Minibinder against a glycosyltransferase subfamily 4-like N-terminal domain: helix changes and their predicted effects

Target, a glycosyltransferase subfamily 4-like N-terminal domain-containing protein from Alphaproteobacteria (possibly one domain of it): MAKILQIIPSLDQINGGVERGTLDIAKELIKVGFQSSLLSSGGEMAEKYKYRGVEHHELNIKKKGVFSYFILKKKIRKILNEIKPDIVHIRSRWPAFCFNKIVKQNRIPLVTTYHGTYSGTNFYPKKKYNSVMTEGDKVITISKFIDDHVRFNFPSTKSKLIQINRGIDTQYFDLNAVTEQKREFIIKTYFI
Starting binder, a 64-residue minibinder: PTEEEIKIAIQLATLKEILALPAVINPDPKEQFKEYLKLAKIAKKLSPESYESFKQFYIKNVAN

The two are predicted to dock like this:
């Protein structure tokens, strides 16, 4: 049965849809007969979700910088050889920036999720950094708004896009913590 | 929308993401359909609306 590796910087706490989505997928993968593996810096949510069958691997992905970039690239080659995933799914820009090329060089199918509009997309260096989330063999968008945004800013990605409406961050998964107006925005954005 | 409707919508989105993964590994239509059938049973337990939404997602993003 296929092994799915999800890569996320941290599972410190539920900060939003990226962490929640990663853990929901990890659990459901086991239920439907896949092998489920996570790579992160660890954290409280990783401990809480130490759930029978989900493999947890730690790598300090949270630290950004030039030295971290090269250390992470070297370490990920070893980790991919150990885990031997059939698919890698990356949901955050920094891990994507560090790992996308290496995953592809190892001929492992890559899925990336474009999670938000990300600031600075109209400013070329930031747009280039944000573009790493369009480099997957398939690219998941989490709403019509995000899908339209990606199609406009990265038109060459159109054939790889799959829109799957999903909530954002902690505000989506904990509606008690949001204002009524923000709750309505979230609902309209992610459930239509 | 109620809290229950939101919970169902989140579960449906999770099923759609899991369905999309096999299409990246191997485009064999028979294997993709087998995975669809397995996940569609789960979507049906969520609600009739979820089942229909999951079916249309498969047709649009996986089967074509």
């Amino acid at each position: 049965m296929a092994k799915i590796l999800q890569i996320i910087p941290s599972l410190d706490q539920i900060n939003g849809g990226v962490e929640r989505g990663t853990l929901d997928i990890a659990k459901e993968l086991i239920k439907v007969g896949f092998q489920s593996s996570l790579l992160s810096s660890g954290g409280e949510m990783a401990e809480k979700y130490k759930y029978r069958g989900v493999e947890h691997h730690e790598l300090n992905i949270k630290k950004k910088g030039v030295f971290s970039y090269f250390i992470l690239k070297k370490k990920i080659r070893k980790i991919l050889n150990e885990i031997k995933p059939d698919i890698v799914h990356i949901r955050s820009r920094w891990p994507a920036f560090c790992f996308n090329k290496i995953v592809k060089q190892n001929r492992i199918p890559l899925v990336t999720t474009y999670h938000g509009t990300y600031s600075g997309t109209n400013f070329y260096p930031k747009k280039k950094y944000n573009s790493v989330m369009t480099e997957g063999d398939k690219v998941i968008t989490i709403s019509k708004f995000i899908d339209d945004h990606v199609r406009f800013n990265f038109p060459s990605t159109k054939s790889k896009l799959i829109q799957i409406n999903r909530g954002i961050d902690t505000q989506y998964f904990d509606l008690n913590a949001v204002t009524e107006q923000k709750r309505e925005f979230i609902i309209k954005t992610y459930f239509i | 929308p109620t809290e229950e409707e939101i919970k169902i919508a989140i579960q449906l989105a999770t099923l759609k993401e899991i369905l999309a993964l096999p299409a990246v590994i191997n485009p064999d239509p028979k294997e993709q359909f087998k995975e669809y059938l397995k996940l569609a049973k789960i979507a049906k337990k969520l609600s009739p609306e979820s089942y229909e939404s999951f079916k249309q997602f498969y047709i649009k993003n996986v089967a074509n």

Both the structures and the calls on binding here are computed estimates of interface quality; no experiment stands behind them.

The site on the target mixes greasy and charged ground. Ile4, Ile87, Val111, Ile140 and Ile162 lie in strands, Ile25, Glu28 and Leu29 in a helix, and Arg91 and Arg166 in loops. The binder has three helices, and helix 1 makes most of the contacts. Its Ile18, Leu21 and Ile25 meet greasy target residues, while its Glu17 forms salt bridges with the target's Arg91 and Arg166. Helix 2 adds Lys38 and Leu39 near the target's Val32, and helix 3 adds Phe57 and Asn61 near Ile162. Each candidate below is compared with the incumbent, the best design so far.

The first candidate is K16F. In the starting design, Lys16 on helix 1 rests on the target's Ile164. Carrying K16F, the binder is predicted to attach to the target less firmly, so the incumbent stays. The model gives no reliable placement for Phe16, so its contacts can't be read. One inference is that the lysine's charge is useful here, since phenylalanine lacks it.

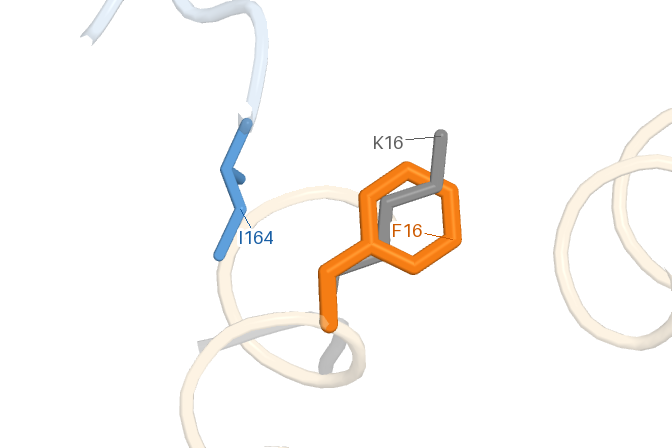
K16F beside the target's Ile164, with the old side chain in gray, the new one in orange and the target in blue. Each close-up shows one of several predicted models, with close polar atoms joined by dashes; some don't hold up in repeat predictions, and the text doesn't count them.

The next candidate is A9V/F57N. Ala9 on helix 1 touches the target's Phe191, and Phe57 on helix 3 covers Ile162 and Ile164. By prediction, the binder with A9V/F57N should bind the target far less avidly than the incumbent, which is kept. Neither new residue has a trustworthy position. Polar asparagine is probably a poor stand-in for phenylalanine against two isoleucines, though the pair can't be separated.

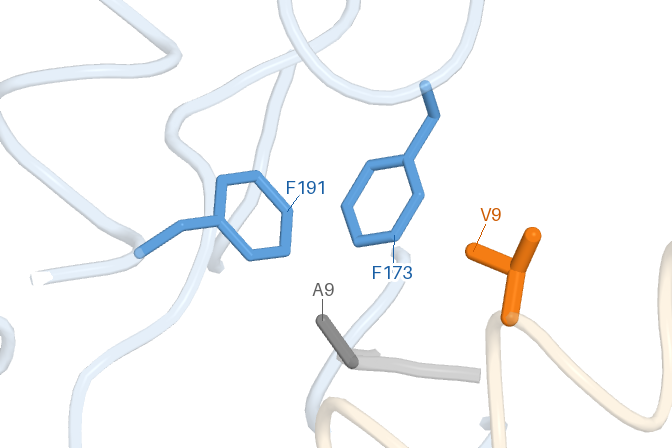
A9V, laid onto the earlier design's pose, near the target's Phe173 and Phe191.

Next is I25V, near the end of helix 1, where Ile25 sits against the target's Ile87. Here is the computed call for I25V: binding is far down. The incumbent is unchanged. The modelled pose is too uncertain to show what Val25 touches. Valine is slightly smaller than isoleucine, so it may cover Ile87 less well.

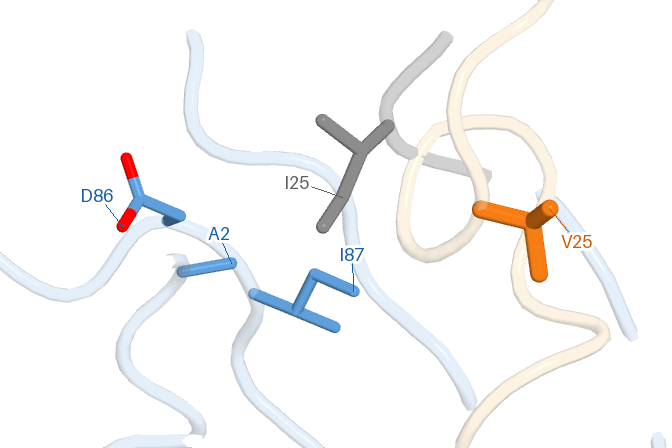
I25V, laid onto the earlier design's pose, near the target's Ala2, Asp86 and Ile87.

K16I/K38A returns to Lys16, which lies on the target's Ile164, and adds Lys38 on helix 2, whose side chain hydrogen-bonds to the backbone of the target's Val32. Predicted binding to the target after K16I/K38A: greatly reduced, tentatively. The incumbent holds. No dependable contacts emerge for either new residue. Both changes remove a positive charge, and alanine can't replace the side-chain hydrogen bond; which loss matters more is unknown.

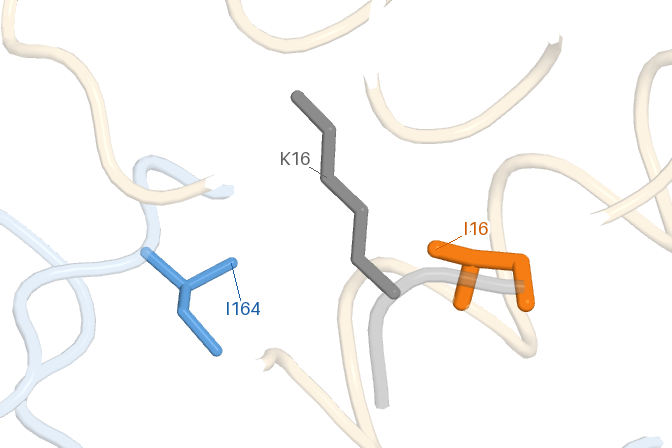
K16I beside the target's Ile164.

E17M/V24Q alters two helix 1 positions. Glu17 touches the target's Ile25 and Ile140 and forms salt bridges with Arg91 and Arg166; Val24 meets Pro109, Val111 and Lys138. The E17M/V24Q variant should, by prediction, bind the target less tightly than the incumbent, which remains. Met17 gains His89 and Ile164 but has no salt bridge, and Gln24 keeps only Lys138. The pose also shifts. Loss of the negative charge facing two arginines is a likely contributor.

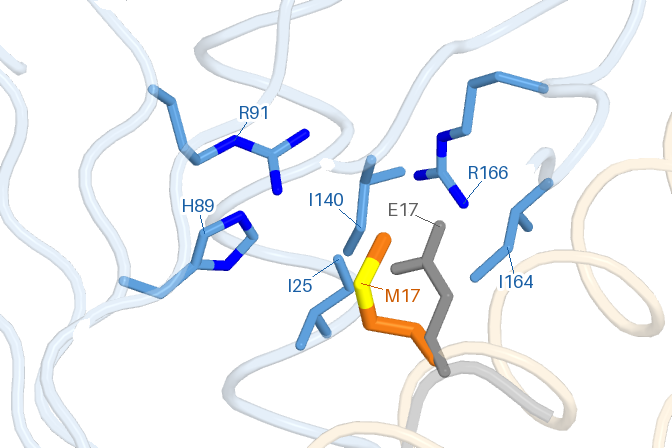
E17M near the target's Ile25, His89, Arg91, Ile140, Ile164 and Arg166.

A20L/K55R comes next. Ala20 on helix 1 only grazes the target's Ile162, and Lys55 on helix 3 has no lasting contact with the target. Carrying A20L/K55R, the binder is predicted to attach to the target more firmly, and both changes go forward in a new incumbent. Leu20 now covers Ile140 and Ile162, while Arg55 still touches nothing consistently. The larger greasy side chain is the likelier source of the gain, but the two changes are not tested apart.

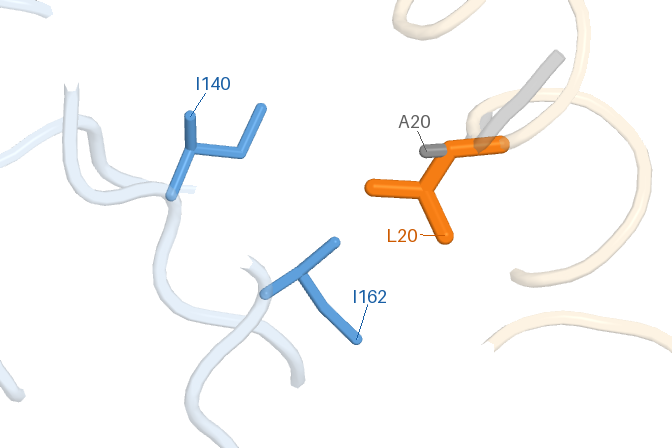
A20L near the target's Ile140 and Ile162.

L20Y/N61W builds on that design. Leu20 lies on the target's Ile140 and Ile162, and Asn61 on helix 3 also touches Ile162. The binder with L20Y/N61W should, by prediction, bind the target far less avidly than the incumbent, which stays. The model places neither aromatic residue with confidence. Both are bulkier than what they replace, and may crowd the area around Ile162.

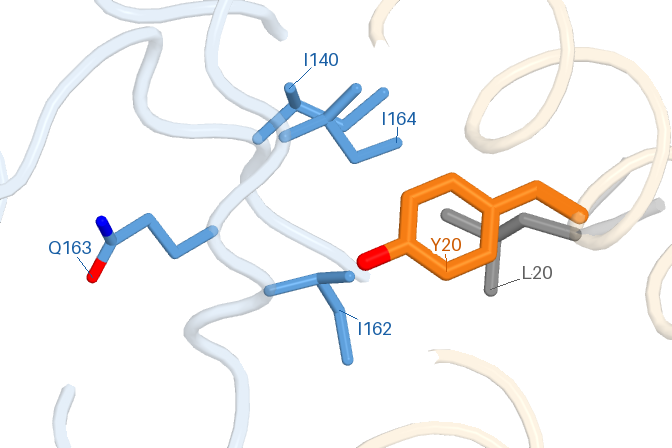
L20Y, laid onto the earlier design's pose, near the target's Ile140, Ile162, Gln163 and Ile164.

I18F/N61E follows. Ile18 on helix 1 contacts the target's Glu28 and Val32, and Asn61 contacts Ile162. Here is the computed call for I18F/N61E: binding is far down. The incumbent is kept. Phe18 touches Glu28 and Leu29, Glu61 still reaches Ile162, and the binder's Glu17 loses Ile25. Phenylalanine's extra bulk may fit badly, but this pair alone can't settle that.

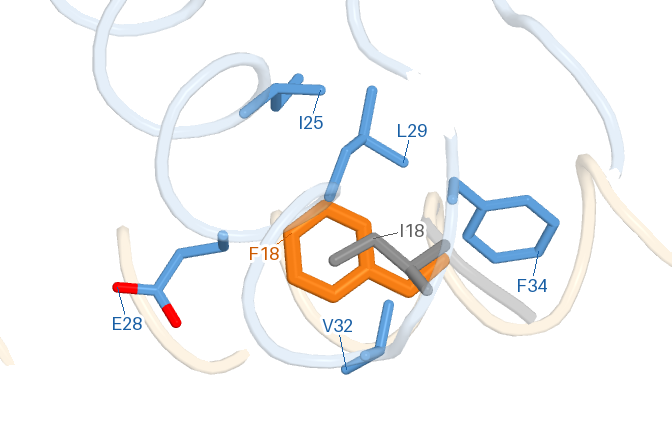
I18F near the target's Ile25, Glu28, Leu29, Val32 and Phe34.

L21D changes the middle of helix 1, where Leu21 makes light contact with the target's Ile4, Leu29, Ile87, His89 and Val111. Predicted binding to the target after L21D: greatly reduced, tentatively. The incumbent is unchanged. Asp21 has no reliable modelled position. A negative charge is probably unwelcome among so many greasy side chains.

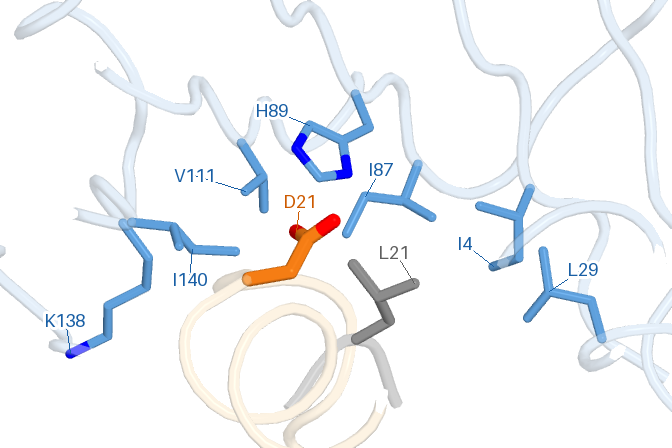
L21D, laid onto the earlier design's pose, near the target's Ile4, Leu29, Ile87, His89, Val111, Lys138 and Ile140.

L39F moves to helix 2, where Leu39 lightly meets the target's Val32. The L39F variant should, by prediction, bind the target about as well as the incumbent, so it is not carried forward. Phe39 makes a fuller contact with Val32, and the binder's Ala9 regains Phe191. Both side chains are greasy, which may be all this spot requires.

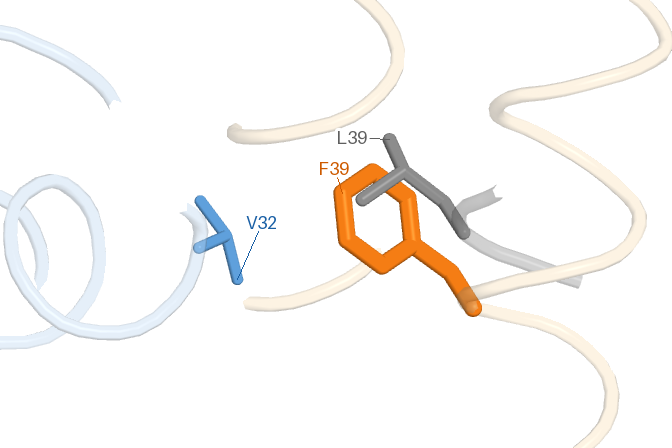
L39F beside the target's Val32.

A13M/E17K pairs two helix 1 changes. Ala13 touches the target's Arg166; Glu17 contacts Ile25, Ile140 and His89, with a hydrogen bond to His89 and salt bridges to Arg91 and Arg166. Carrying A13M/E17K, the binder is predicted to attach to the target far less firmly, and the incumbent stays. Met13 reaches Ile164, Asn165, Arg166 and Gly167, yet Lys17 now sits close to Arg91. That repulsion between like charges is a probable cause.

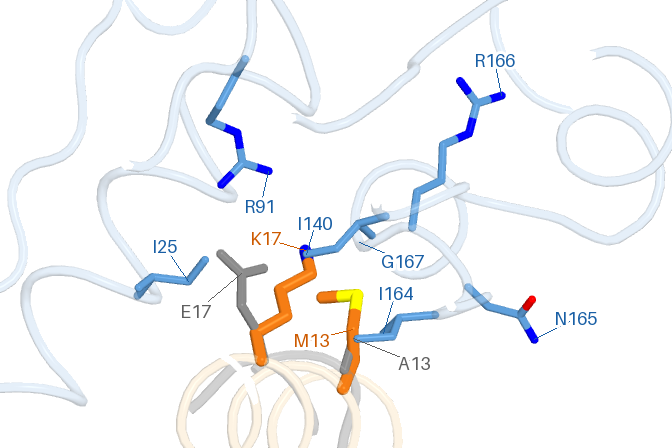
E17K and A13M near the target's Ile25, Arg91, Ile140, Ile164, Asn165, Arg166 and Gly167.

P22L replaces a proline within helix 1 that lies against the target's Phe34. The binder with P22L should, by prediction, bind the target far more avidly than the incumbent, and it becomes the new one. Leu22 keeps Phe34. Nearby, the binder's Leu15 gains Glu28, Leu20 gains Lys138 and Leu21 gains Ile87, while Glu17 loses Ile140. Leucine suits a helix better than proline does, which may help these neighbours settle.

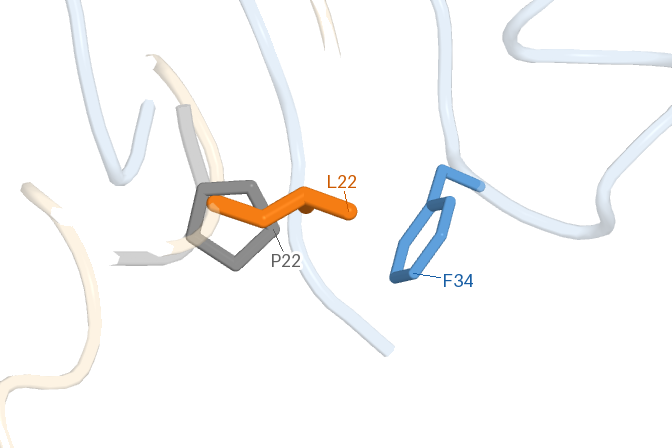
P22L beside the target's Phe34.

Q11D/F57M starts from that design. Gln11 on helix 1 brushes the target's Glu28, and Phe57 covers Ile162 and Ile164. Here is the computed call for Q11D/F57M: binding is roughly flat. The incumbent is kept. Asp11 has no lasting contact, while Met57 holds both isoleucines. Methionine is also large and greasy, so it plausibly does the same job as phenylalanine.

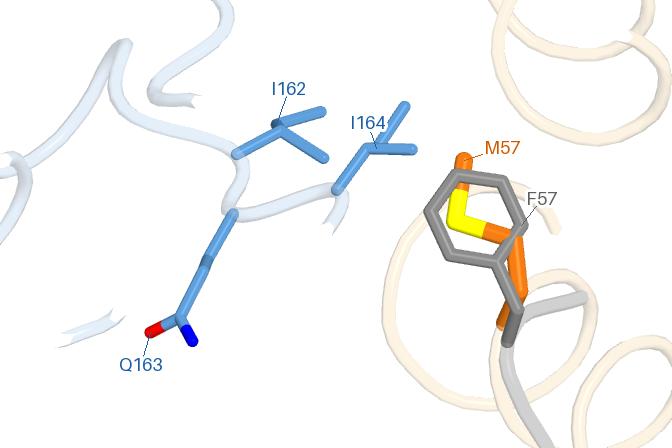
F57M near the target's Ile162, Gln163 and Ile164.

I18A trims Ile18, which contacts the target's Ile25, Glu28 and Leu29. Predicted binding to the target after I18A: reduced, tentatively. The incumbent remains. Ala18 only skims Ile25 and Leu29, although the binder's Leu21 picks up Ile4. The smaller side chain probably leaves this patch underfilled.

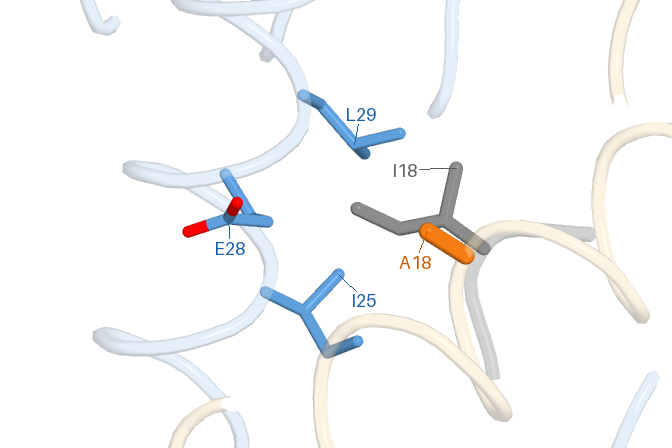
I18A near the target's Ile25, Glu28 and Leu29.

E17D shortens Glu17, which touches the target's Ile25 and Ile164 and forms salt bridges with Arg91 and Arg166. The E17D variant should, by prediction, bind the target about as well as the incumbent, so it isn't adopted. Asp17 keeps Ile25 and the salt bridge to Arg91 but loses Ile164 and Arg166. Retaining the negative charge may be what preserves binding.

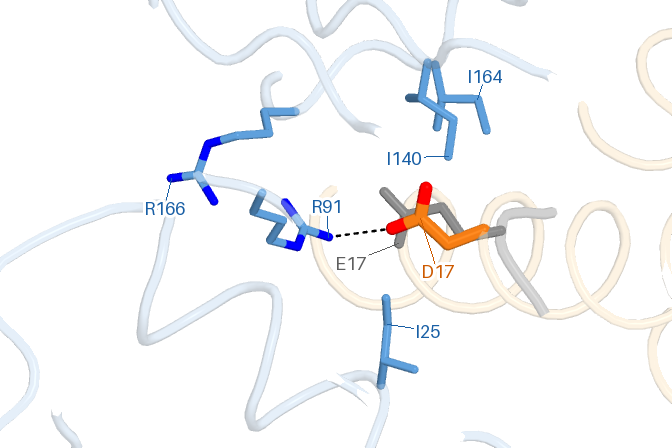
E17D near the target's Ile25, Arg91, Ile140, Ile164 and Arg166.

L21I/I25L swaps the shapes of two greasy residues. Leu21 meets the target's Ile87, His89 and Val111; Ile25 meets Ile4, Asp86 and Ile87. Carrying L21I/I25L, the binder is predicted to attach to the target with about equal firmness, and the incumbent stays. Ile21 adds Ile4 and Ile25, while Leu25 drops Ile4. Leucine and isoleucine are the same size and equally greasy, which fits a level result.

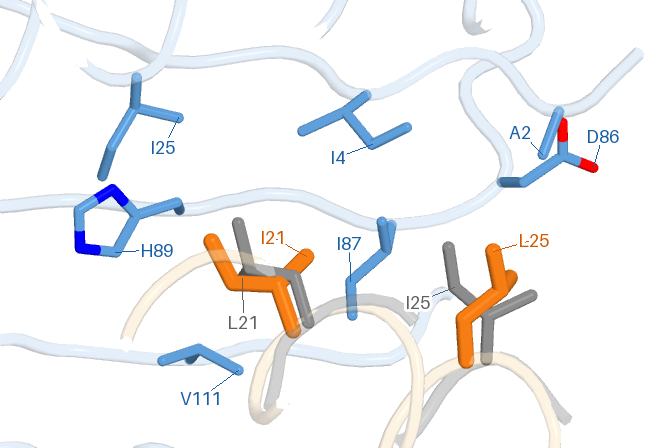
L21I and I25L near the target's Ala2, Ile4, Ile25, Asp86, Ile87, His89 and Val111.

I18F now appears alone, with Ile18 again on the target's Ile25, Glu28 and Leu29. The binder with I18F should, by prediction, bind the target far less avidly than the incumbent, which holds. Phe18 shifts to Leu29 and Val32. The binder's Glu17 gains a hydrogen bond to His89 but loses Ile164, and Leu15 loses Glu28. The bulky ring probably doesn't fit where isoleucine does.

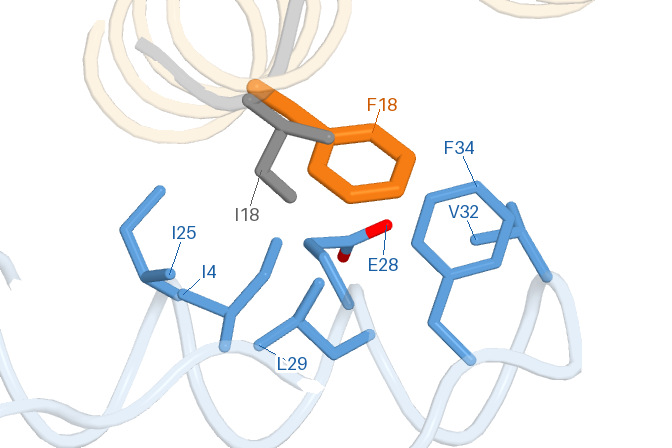
I18F near the target's Ile4, Ile25, Glu28, Leu29, Val32 and Phe34.

A9L/A13Q changes two small residues on helix 1. Ala9 has no lasting contact in this incumbent, and Ala13 touches the target's Arg166. Here is the computed call for A9L/A13Q: binding is about flat, and neither change is adopted. Leu9 merely grazes Gly167. The side chain of Gln13 hydrogen-bonds to the backbone of Asn165 and Gly167, and the binder's Gln11 gains Glu28. The contacts don't explain why these additions bring no predicted gain.

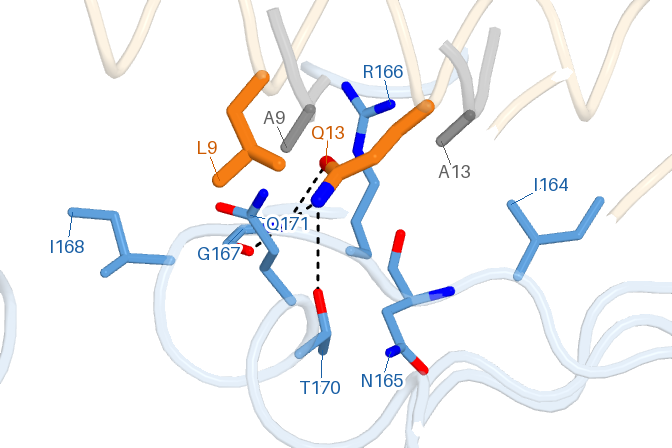
A13Q and A9L near the target's Ile164, Asn165, Arg166, Gly167, Ile168, Thr170 and Gln171.

The overall best is therefore the starting design with A20L/K55R/P22L, predicted to bind far better than the start.

Final binder: PTEEEIKIAIQLATLKEILLLLAVINPDPKEQFKEYLKLAKIAKKLSPESYESFRQFYIKNVAN

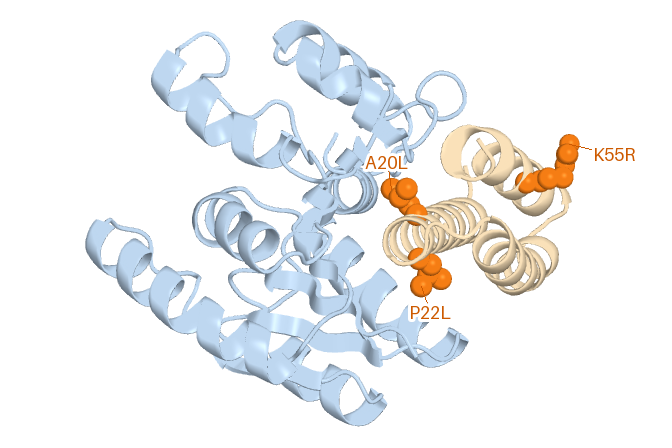
The whole final complex, with the target in pale blue, the binder in pale orange and the side chains that differ from the start as orange spheres.

What the predictions favor for this target is a helix 1 that is greasy where it meets the strands and negative where it meets the arginines. Position 18 wants isoleucine: alanine seems too small and phenylalanine too large, each tested alone. Position 21 needs a greasy side chain and should not carry a negative charge. Position 25 suits isoleucine, and probably leucine, but not valine. Position 22 clearly favors leucine over proline. Leucine also looks good at position 20, though its gain came with K55R and tyrosine's loss came with N61W.

Position 17 should stay negative. Aspartate holds level, while methionine and lysine both fall, each alongside another change. Lysine is the safer choice at 16, and probably at 38, where its loss was tested only together with K16I. On helix 3, position 57 appears to need a large greasy residue: methionine serves, while asparagine falls in a paired test. Position 39 accepts leucine or phenylalanine. Above all, avoid positive charge facing Arg91, negative charge in the greasy centre, and the assumption that more contacts mean stronger predicted binding.